Target, an ABM domain-containing protein from Acetobacteraceae: MPCGQYVPATQHKPKDSPAMTTSPLTIVAEFRIAAEHRAHFLELCAYDSAHSVADEAGCQRFEAVSPSDDPQTIILLEVYDDEAAFEAHLATPHFKVFETGVKELGAELVSLRKAARMAPVA

Starting design, a 93-residue minibinder: GLSPAELAAVAAEYKAILRKFLAELAELIKDPDVSIDEIKKLARKYRKKFEPLAPSGNPSVHLILLVINIMLEFDDPEDLMEFARPPIRYFSQ

A model of the two together, with the target as the first chain:
């Protein structure tokens, strides 16, 4: 029972409302990359994506998207079972490859946002 | 810059070198007692083969060289073998 838009204050059951429940954790990570490094960065993203989905039980989705009006921005859309699954992702060998490649290519992490999925519901 | 034919030739050479590297690496790490020096020697051998392809700008060449350079930073053979297994799967496709 994920996400805390629900408060069961007057139910017949004990007073504990459903906690901020475990729901899929969405990560939206925005990068900027110099045009000459874009292809290399996309390959790095493809590598991280393939292994995240294949090797992490807690990674549901990992997509890299290119905004149609801004070719120097790449956005990673990632979905994990919970925060612990995201922390596990950060400890993986494929994340080490990604992180090292980001530094070598000078890719800039513009923002990283954590979000609860509101639609569709699980 | 390189012509389309030259870029295709680089990609083909990359794949040939990669196939040999992955085959040798997979065989080497089957032995749980393999020394880290043997793994690193193999990684350096193939770094020398991939490096001449890097000026082409081929993204796959860049990625395999990145993986190799990280492999060369490990001090523990078990950590290195654990790091190397996912790349073997990825690049074998």
């Amino acid at each position: 029972m994920p996400c805390g838009q629900y408060v069961p204050a007057t139910q017949h059951k004990p007073k504990d409302s459903p906690a901020m429940t475990t729901s899929p954790l969405t990560i939206v990570a925005e990068f900027r990359i110099a045009a000459e490094h874009r292809a290399h960065f996309l390959e790095l993203c493809a590598y991280d994506s393939a292994h995240s989905v294949a090797d992490e039980a807690g990674c549901q989705r990992f997509e890299a998207v290119s905004p149609s009006d801004d070719p120097q921005t790449i956005i990673l859309l990632e979905v994990y079972d919970d925060e612990a699954a995201f922390e596990a992702h950060l400890a993986t060998p494929h994340f080490k490859v990604f992180e090292t490649g980001v530094k070598e290519l000078g890719a800039e992490l513009v923002s990283l946002r954590k979000a609860a999925r509101m639609a569709p519901v699980a | 810059g390189l012509s389309p034919a030259e870029l295709a030739a680089v990609a083909a050479e990359y794949k040939a070198i990669l196939r040999k590297f992955l085959a040798e690496l997979a065989e080497l790490i089957k032995d749980p007692d393999v020394s880290i020096d043997e793994i690193k020697k193999l990684a350096r051998k193939y770094r020398k083969k991939f490096e001449p392809l890097a000026p082409s700008g081929n993204p796959s060449v860049h990625l395999i060289l990145l993986v190799i350079n990280i492999m060369l930073e490990f001090d523990d053979p078990e950590d290195l073998m654990e790091f190397a297994r996912p790349p073997i799967r990825y690049f074998s496709q």

The site lay on two helical stretches of the target, Ala39 to Asp55 and Pro93 to Leu105. It combined hydrophobic and aromatic side chains (Leu44, Tyr47, Val97, Leu105) with histidines (His40, His51) and charged residues (Glu43, Asp55, Lys96, Glu104). The starting binder met it mainly through helix 3 (Pro59, His62, Leu63, Leu66, Val67, Ile70) and helix 4 (Phe83, Pro86, Arg89, Tyr90). All structures were modeled, and every effect on binding was a prediction drawn from them rather than a measurement.

The first step, H62F, replaced a helix 3 histidine that rested against target His40 and Leu105. It was predicted to boost binding greatly, and the variant became the running best. Phe62 kept both contacts and also reached target Leu44, while binder Pro59 gained contact with target His40. A fully nonpolar ring probably suited the two leucines better than the polar imidazole had.

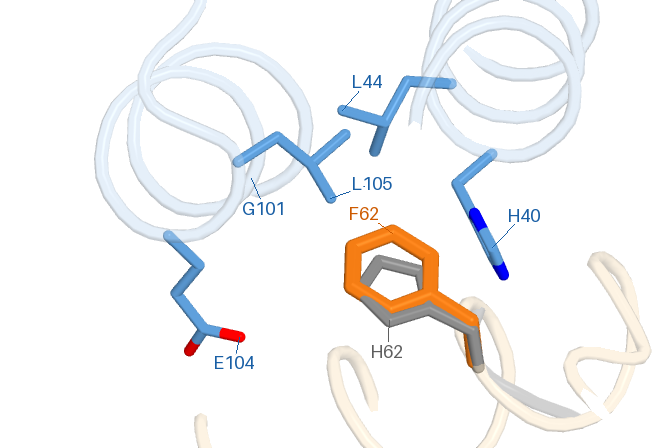
H62F, with the old side chain in gray, the new one in orange, and target residues including His40, Leu44 and Leu105 in blue. In every panel, a dashed line is a polar contact in that particular model; only those that persist from model to model count as bonds in the text.

F62N put a small amide in place of the ring that now touched target His40, Leu44 and Leu105. This variant scored far below the running best. It could not be placed on the target with confidence, so its contacts were unknown, but asparagine was presumably too short and polar to cover the leucines.

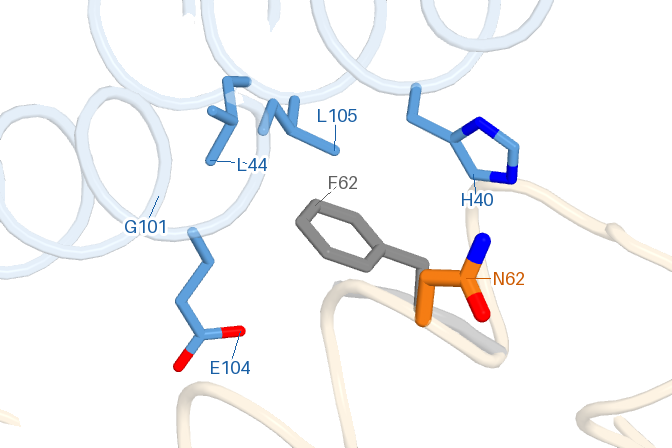
F62N laid onto the earlier design's pose, beside target His40, Leu44 and Leu105.

With F62R, a long, positively charged side chain took the same place next to target His40, Leu44 and Leu105. The substitution was predicted to diminish binding sharply. Again no reliable arrangement of the complex emerged. Arginine had ample length, but burying its charge against leucines would probably have been costly.

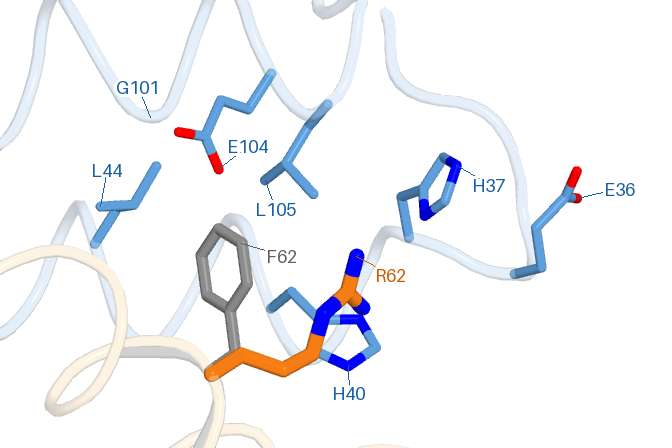
F62R superimposed on the earlier design's pose, with target Glu36, His37, His40, Leu44, Glu104 and Leu105.

P59K changed the binder proline early in helix 3, which lay against target Ala39, His40 and Glu43. The result scored below the running best. Lys59 touched only Glu43, without forming a salt bridge, and binder Tyr90 lost contact with target Ala50. The compact proline ring apparently fitted this surface better than a flexible chain, even one opposite in charge to the nearby glutamate.

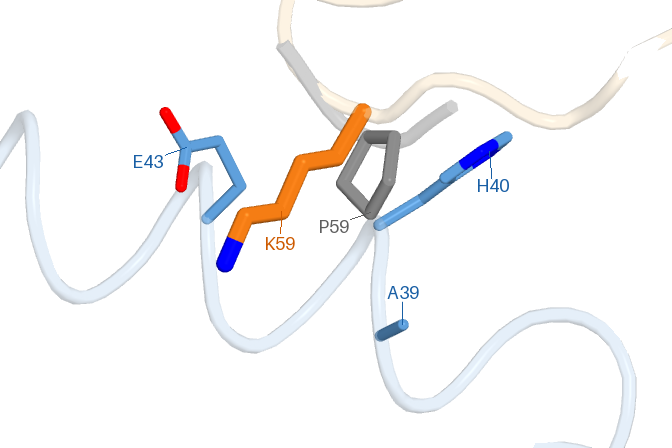
P59K beside target Ala39, His40 and Glu43.

In F62L, an aliphatic side chain replaced the ring spanning target His40, Leu44 and Leu105. Predicted binding diminished greatly. Leu62 retained only His40, and that target residue lost both its hydrogen bond to the backbone of binder Gly57 and its contact with binder Pro59. Hydrophobicity alone therefore seemed insufficient without the reach and flat face of phenylalanine.

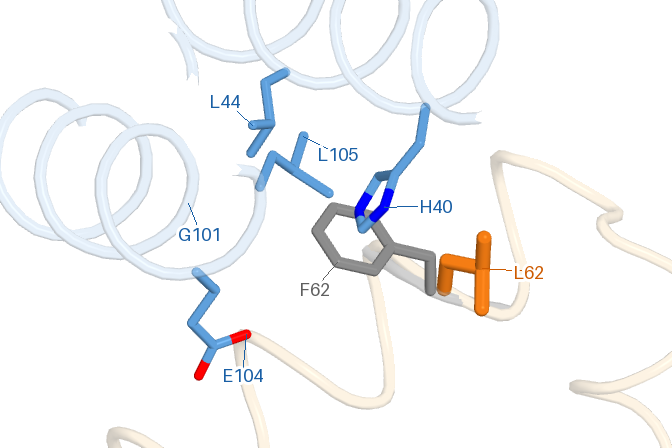
F62L with target His40, Leu44 and Leu105.

The next step, L63T, altered a helix 3 leucine in contact with target Glu43 and Tyr47. It scored below the running best. Thr63 still met Glu43 but no longer reached Tyr47. Elsewhere, binder Val67 picked up Tyr47 and binder Glu73 formed a salt bridge with target Lys96. These gains apparently did not offset the shorter side chain, and threonine's weaker preference for helices may have added to the cost.

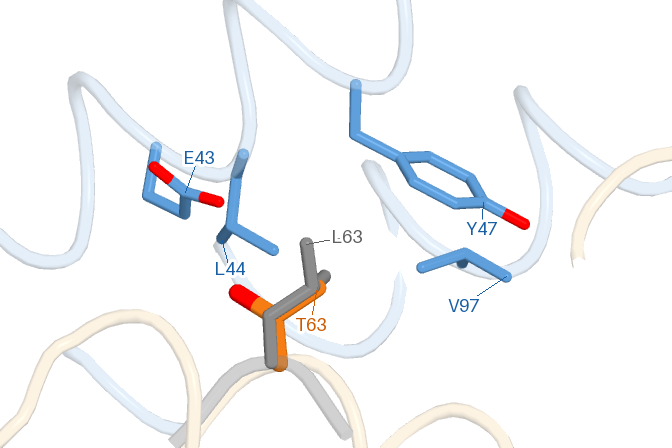
L63T among target Glu43, Leu44, Tyr47 and Val97.

Binder Leu66, which sat against target Val97, Thr100 and Gly101, became tyrosine in L66Y. The variant scored far below the running best. Its position on the target was too uncertain for contacts to be assigned. Glycine lets a neighboring helix approach closely, so the space over Gly101 may have been too shallow for a large, hydroxyl-bearing ring.

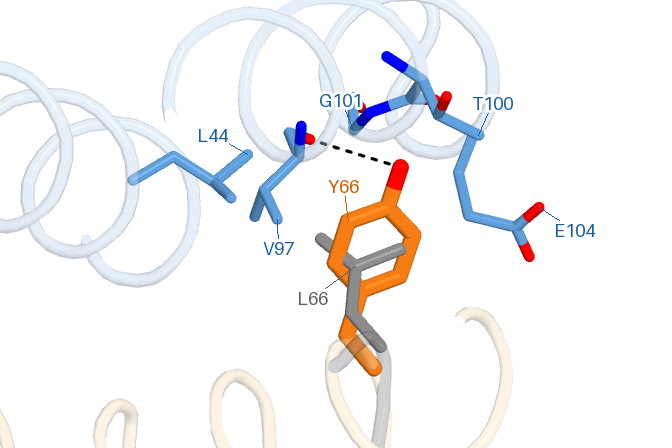
L66Y near target Val97, Thr100, Gly101 and Glu104.

L66E presented a carboxylate to the same target residues, Val97, Thr100 and Gly101. It was predicted to diminish binding severely. Glu66 kept contact with Val97 and Thr100 and made a hydrogen bond to the Gly101 backbone, but it lay close to target Glu104. Repulsion between the two acids, together with the cost of stripping water from a charged group, probably outweighed the new bond.

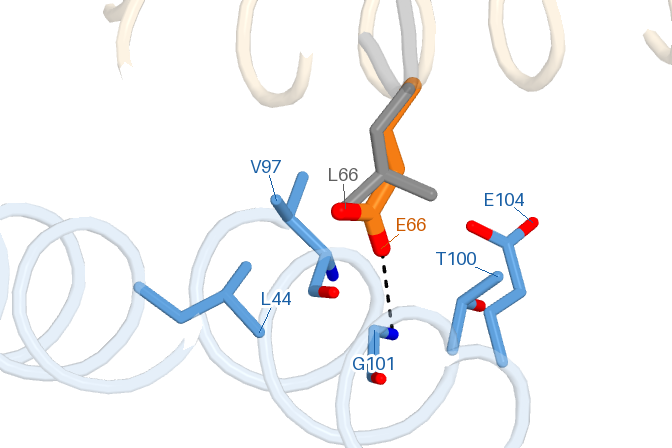
L66E with target Val97, Thr100, Gly101 and Glu104.

On helix 4 of the binder, P87W replaced a proline that only grazed target Tyr47 and His51. This design scored below the running best. Trp87 did settle against Tyr47, so the contacts did not explain the decline, although they suggested that added bulk against the tyrosine was not enough to help.

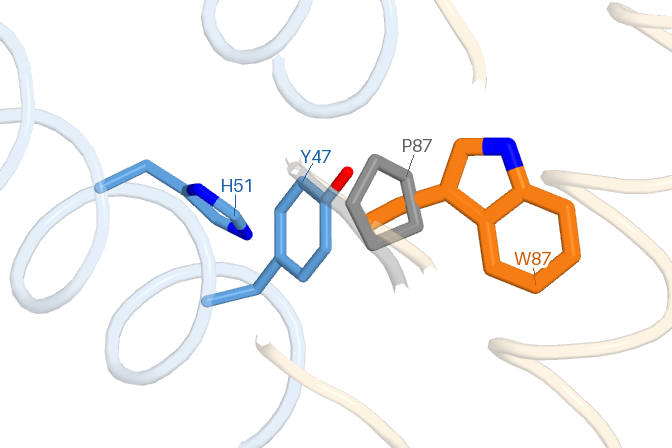
P87W beside target Tyr47 and His51.

L63Y exchanged the binder leucine touching target Glu43 and Tyr47 for an aromatic residue. Binding was predicted to diminish by a wide margin, and the modeling gave no dependable placement of the binder. The ring may have crowded the interface. Taken with the threonine result, this pointed to a need for a medium-sized nonpolar side chain at position 63.

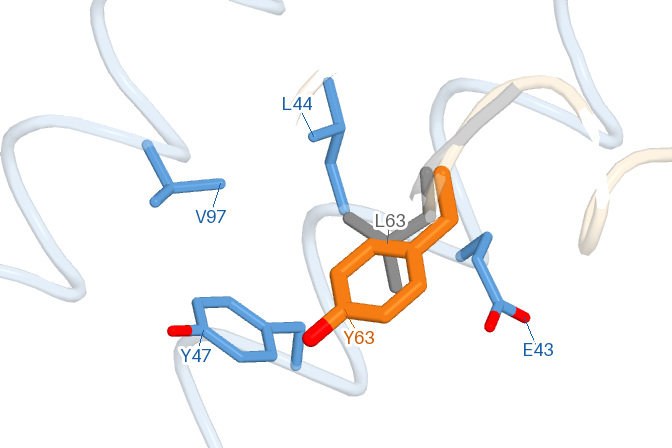
L63Y with target Glu43, Leu44, Tyr47 and Val97.

F62D introduced a short acid where phenylalanine contacted target His40, Leu44 and Leu105. It scored far below the running best. Asp62 touched His40 and formed a hydrogen bond with it, but reached neither leucine, and binder Leu66 lost contact with target Gly101. A polar bond to the histidine seemed a poor exchange for covering the hydrophobic patch.

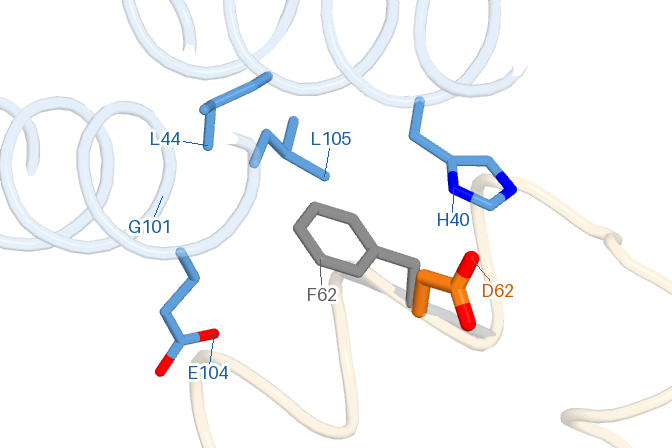
F62D near target His40, Leu44, Glu104 and Leu105.

Farther along helix 3, I70F replaced an isoleucine that lay against target Lys96, Val97 and Thr100. The substitution was predicted to boost binding, making H62F+I70F the running best. Phe70 kept Lys96 and Val97 and traded Thr100 for target Pro93, while binder Val67 shifted from target Val97 to Tyr47. Aromatic rings often stack well on proline, which may explain the gain, although the shift at Val67 could also have contributed.

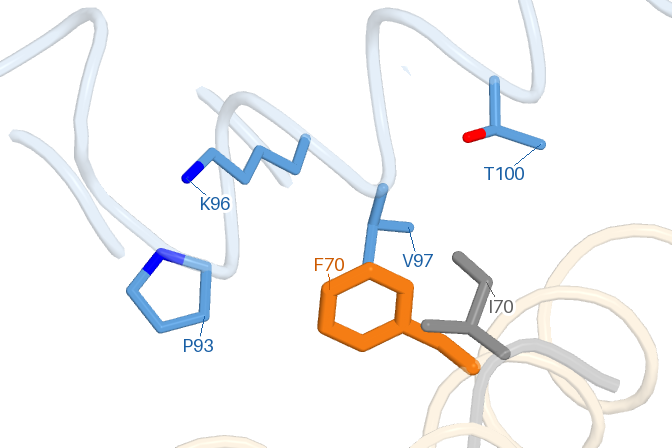
I70F beside target Pro93, Lys96, Val97 and Thr100.

F83I put a branched aliphatic residue in place of the helix 4 phenylalanine that touched target Pro93 and Val97. The variant scored below the running best. Ile83 made no lasting contact with the target, and the backbone of binder Pro86 lost its hydrogen bond to target His51. Isoleucine was probably too short to bridge the gap that the ring had spanned.

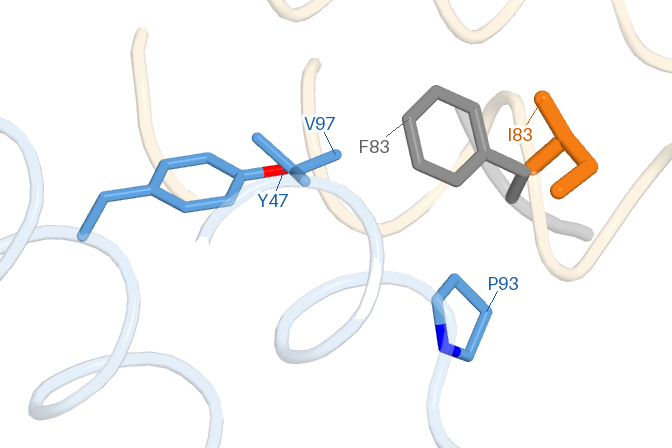
F83I with target Tyr47, Pro93 and Val97.

In F70L, leucine replaced the binder ring resting on target Pro93, Lys96 and Val97. This step was predicted to diminish binding. Leu70 touched target Lys96, Val97 and Thr100, as isoleucine had. Binder Val67 moved back from target Tyr47 to Val97, and the bond from binder Pro86 to target His51 was lost. Both aliphatic residues thus missed Pro93, supporting the inference that the ring's reach mattered.

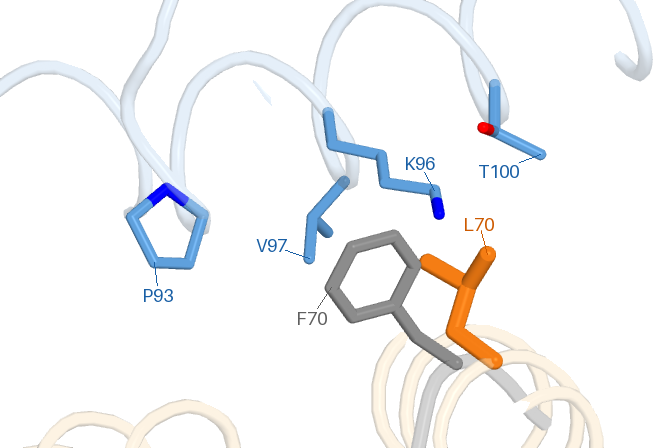
F70L near target Pro93, Lys96, Val97 and Thr100.

P87E placed glutamate where the binder proline lightly brushed target Tyr47 and His51. It scored above the running best, and H62F+I70F+P87E was carried forward. Glu87 lay against Tyr47 and made hydrogen bonds to both Tyr47 and His51. Binder Leu66 lost contact with target Val97 and Thr100, and binder Pro86 lost its backbone bond to His51. Side-chain hydrogen bonding, which neither proline nor tryptophan had supplied here, probably more than repaid those losses.

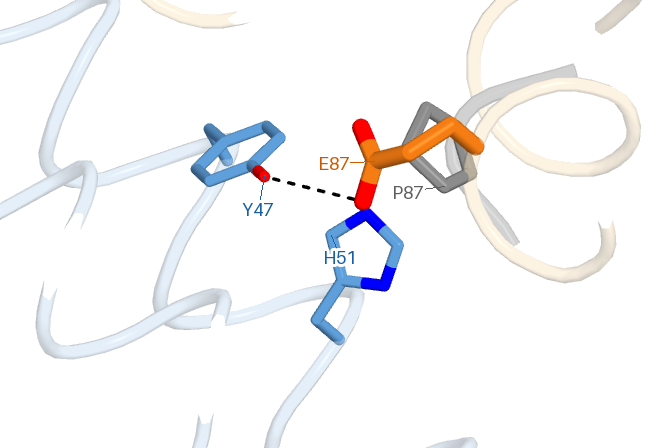
P87E with target Tyr47 and His51.

N58W changed an asparagine in the binder loop before helix 3, where it made only glancing contact with target His40. Predicted binding was essentially unchanged, and the substitution was not kept. Trp58 found no consistent partner on the target, and binder Phe91 lost a contact with target Tyr47. Position 58 seemed too peripheral for even a large side chain to matter much.

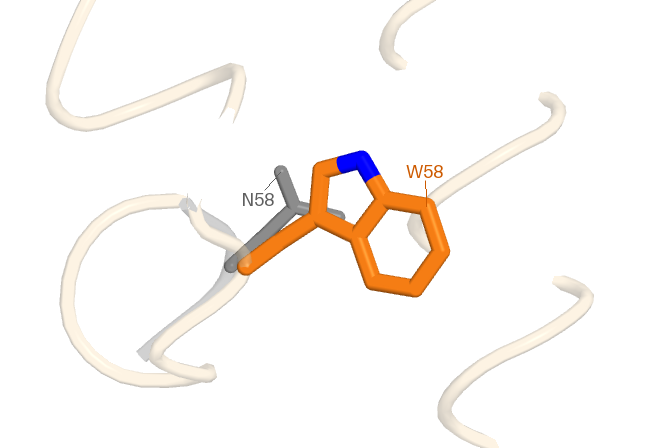
N58W, with no target residue close enough to be drawn.

E87N substituted a shorter, neutral amide for the binder glutamate that bonded to target Tyr47 and His51. The variant scored about level with the running best, which retained Glu87. Asn87 still touched Tyr47 and formed a hydrogen bond with it, but had no bond to His51. This suggested that the bond to Tyr47 was the useful feature, and that the negative charge and the bond to His51 were dispensable.

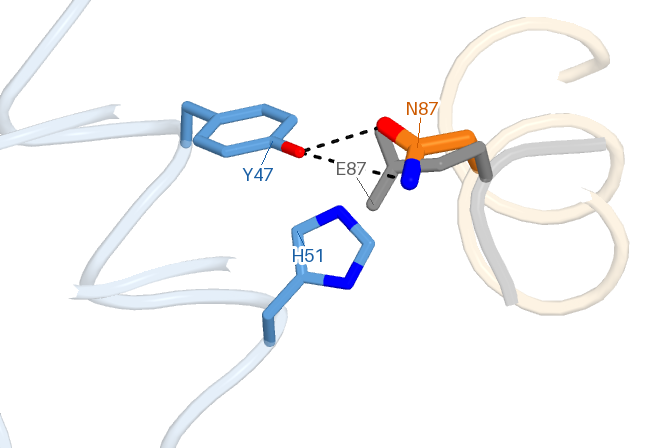
E87N beside target Tyr47 and His51.

The best design overall was H62F+I70F+P87E, which scored far above the starting design and had a confidently modeled interface. Its sequence was: GLSPAELAAVAAEYKAILRKFLAELAELIKDPDVSIDEIKKLARKYRKKFEPLAPSGNPSVFLILLVINFMLEFDDPEDLMEFARPEIRYFSQ

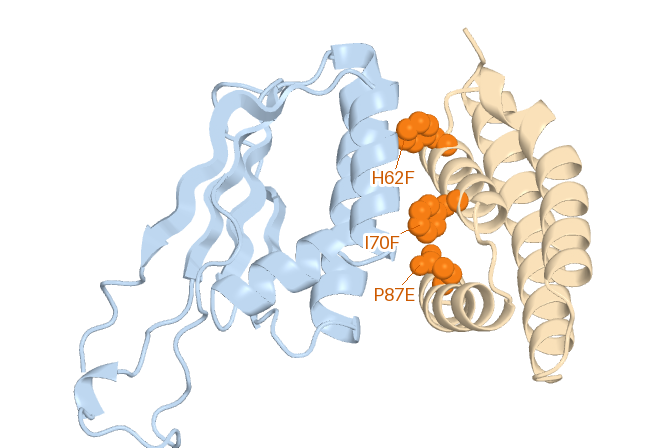
The whole final complex, with the target in pale blue, the binder in pale orange and the side chains of H62F+I70F+P87E as orange spheres.

For this target, the predictions favored phenylalanine over two nonpolar patches. Binder Phe62 covered target His40, Leu44 and Leu105, and every alternative tried there scored far below it. Binder Phe70 and Phe83 shared target Pro93 and Val97, and the aliphatic residues tried at those positions failed to reach the proline. Leucine was preferred at binder positions 63 and 66, and proline at 59. Position 87 favored a polar side chain able to form a hydrogen bond with target Tyr47, with glutamate and asparagine serving about equally.

The modeled interface also included hydrogen bonds from binder Gly57 and Ser60 to target His40 and Glu43, respectively, a salt bridge from binder Arg89 to target Asp55, and binder Val67, Tyr90 and Phe91 around target Tyr47, although none of these binder positions was varied. The predictions disfavored polar or charged residues at 62, tyrosine at 63 or 66, threonine at 63, lysine at 59, tryptophan at 87, and a negative charge at 66 beside target Glu104.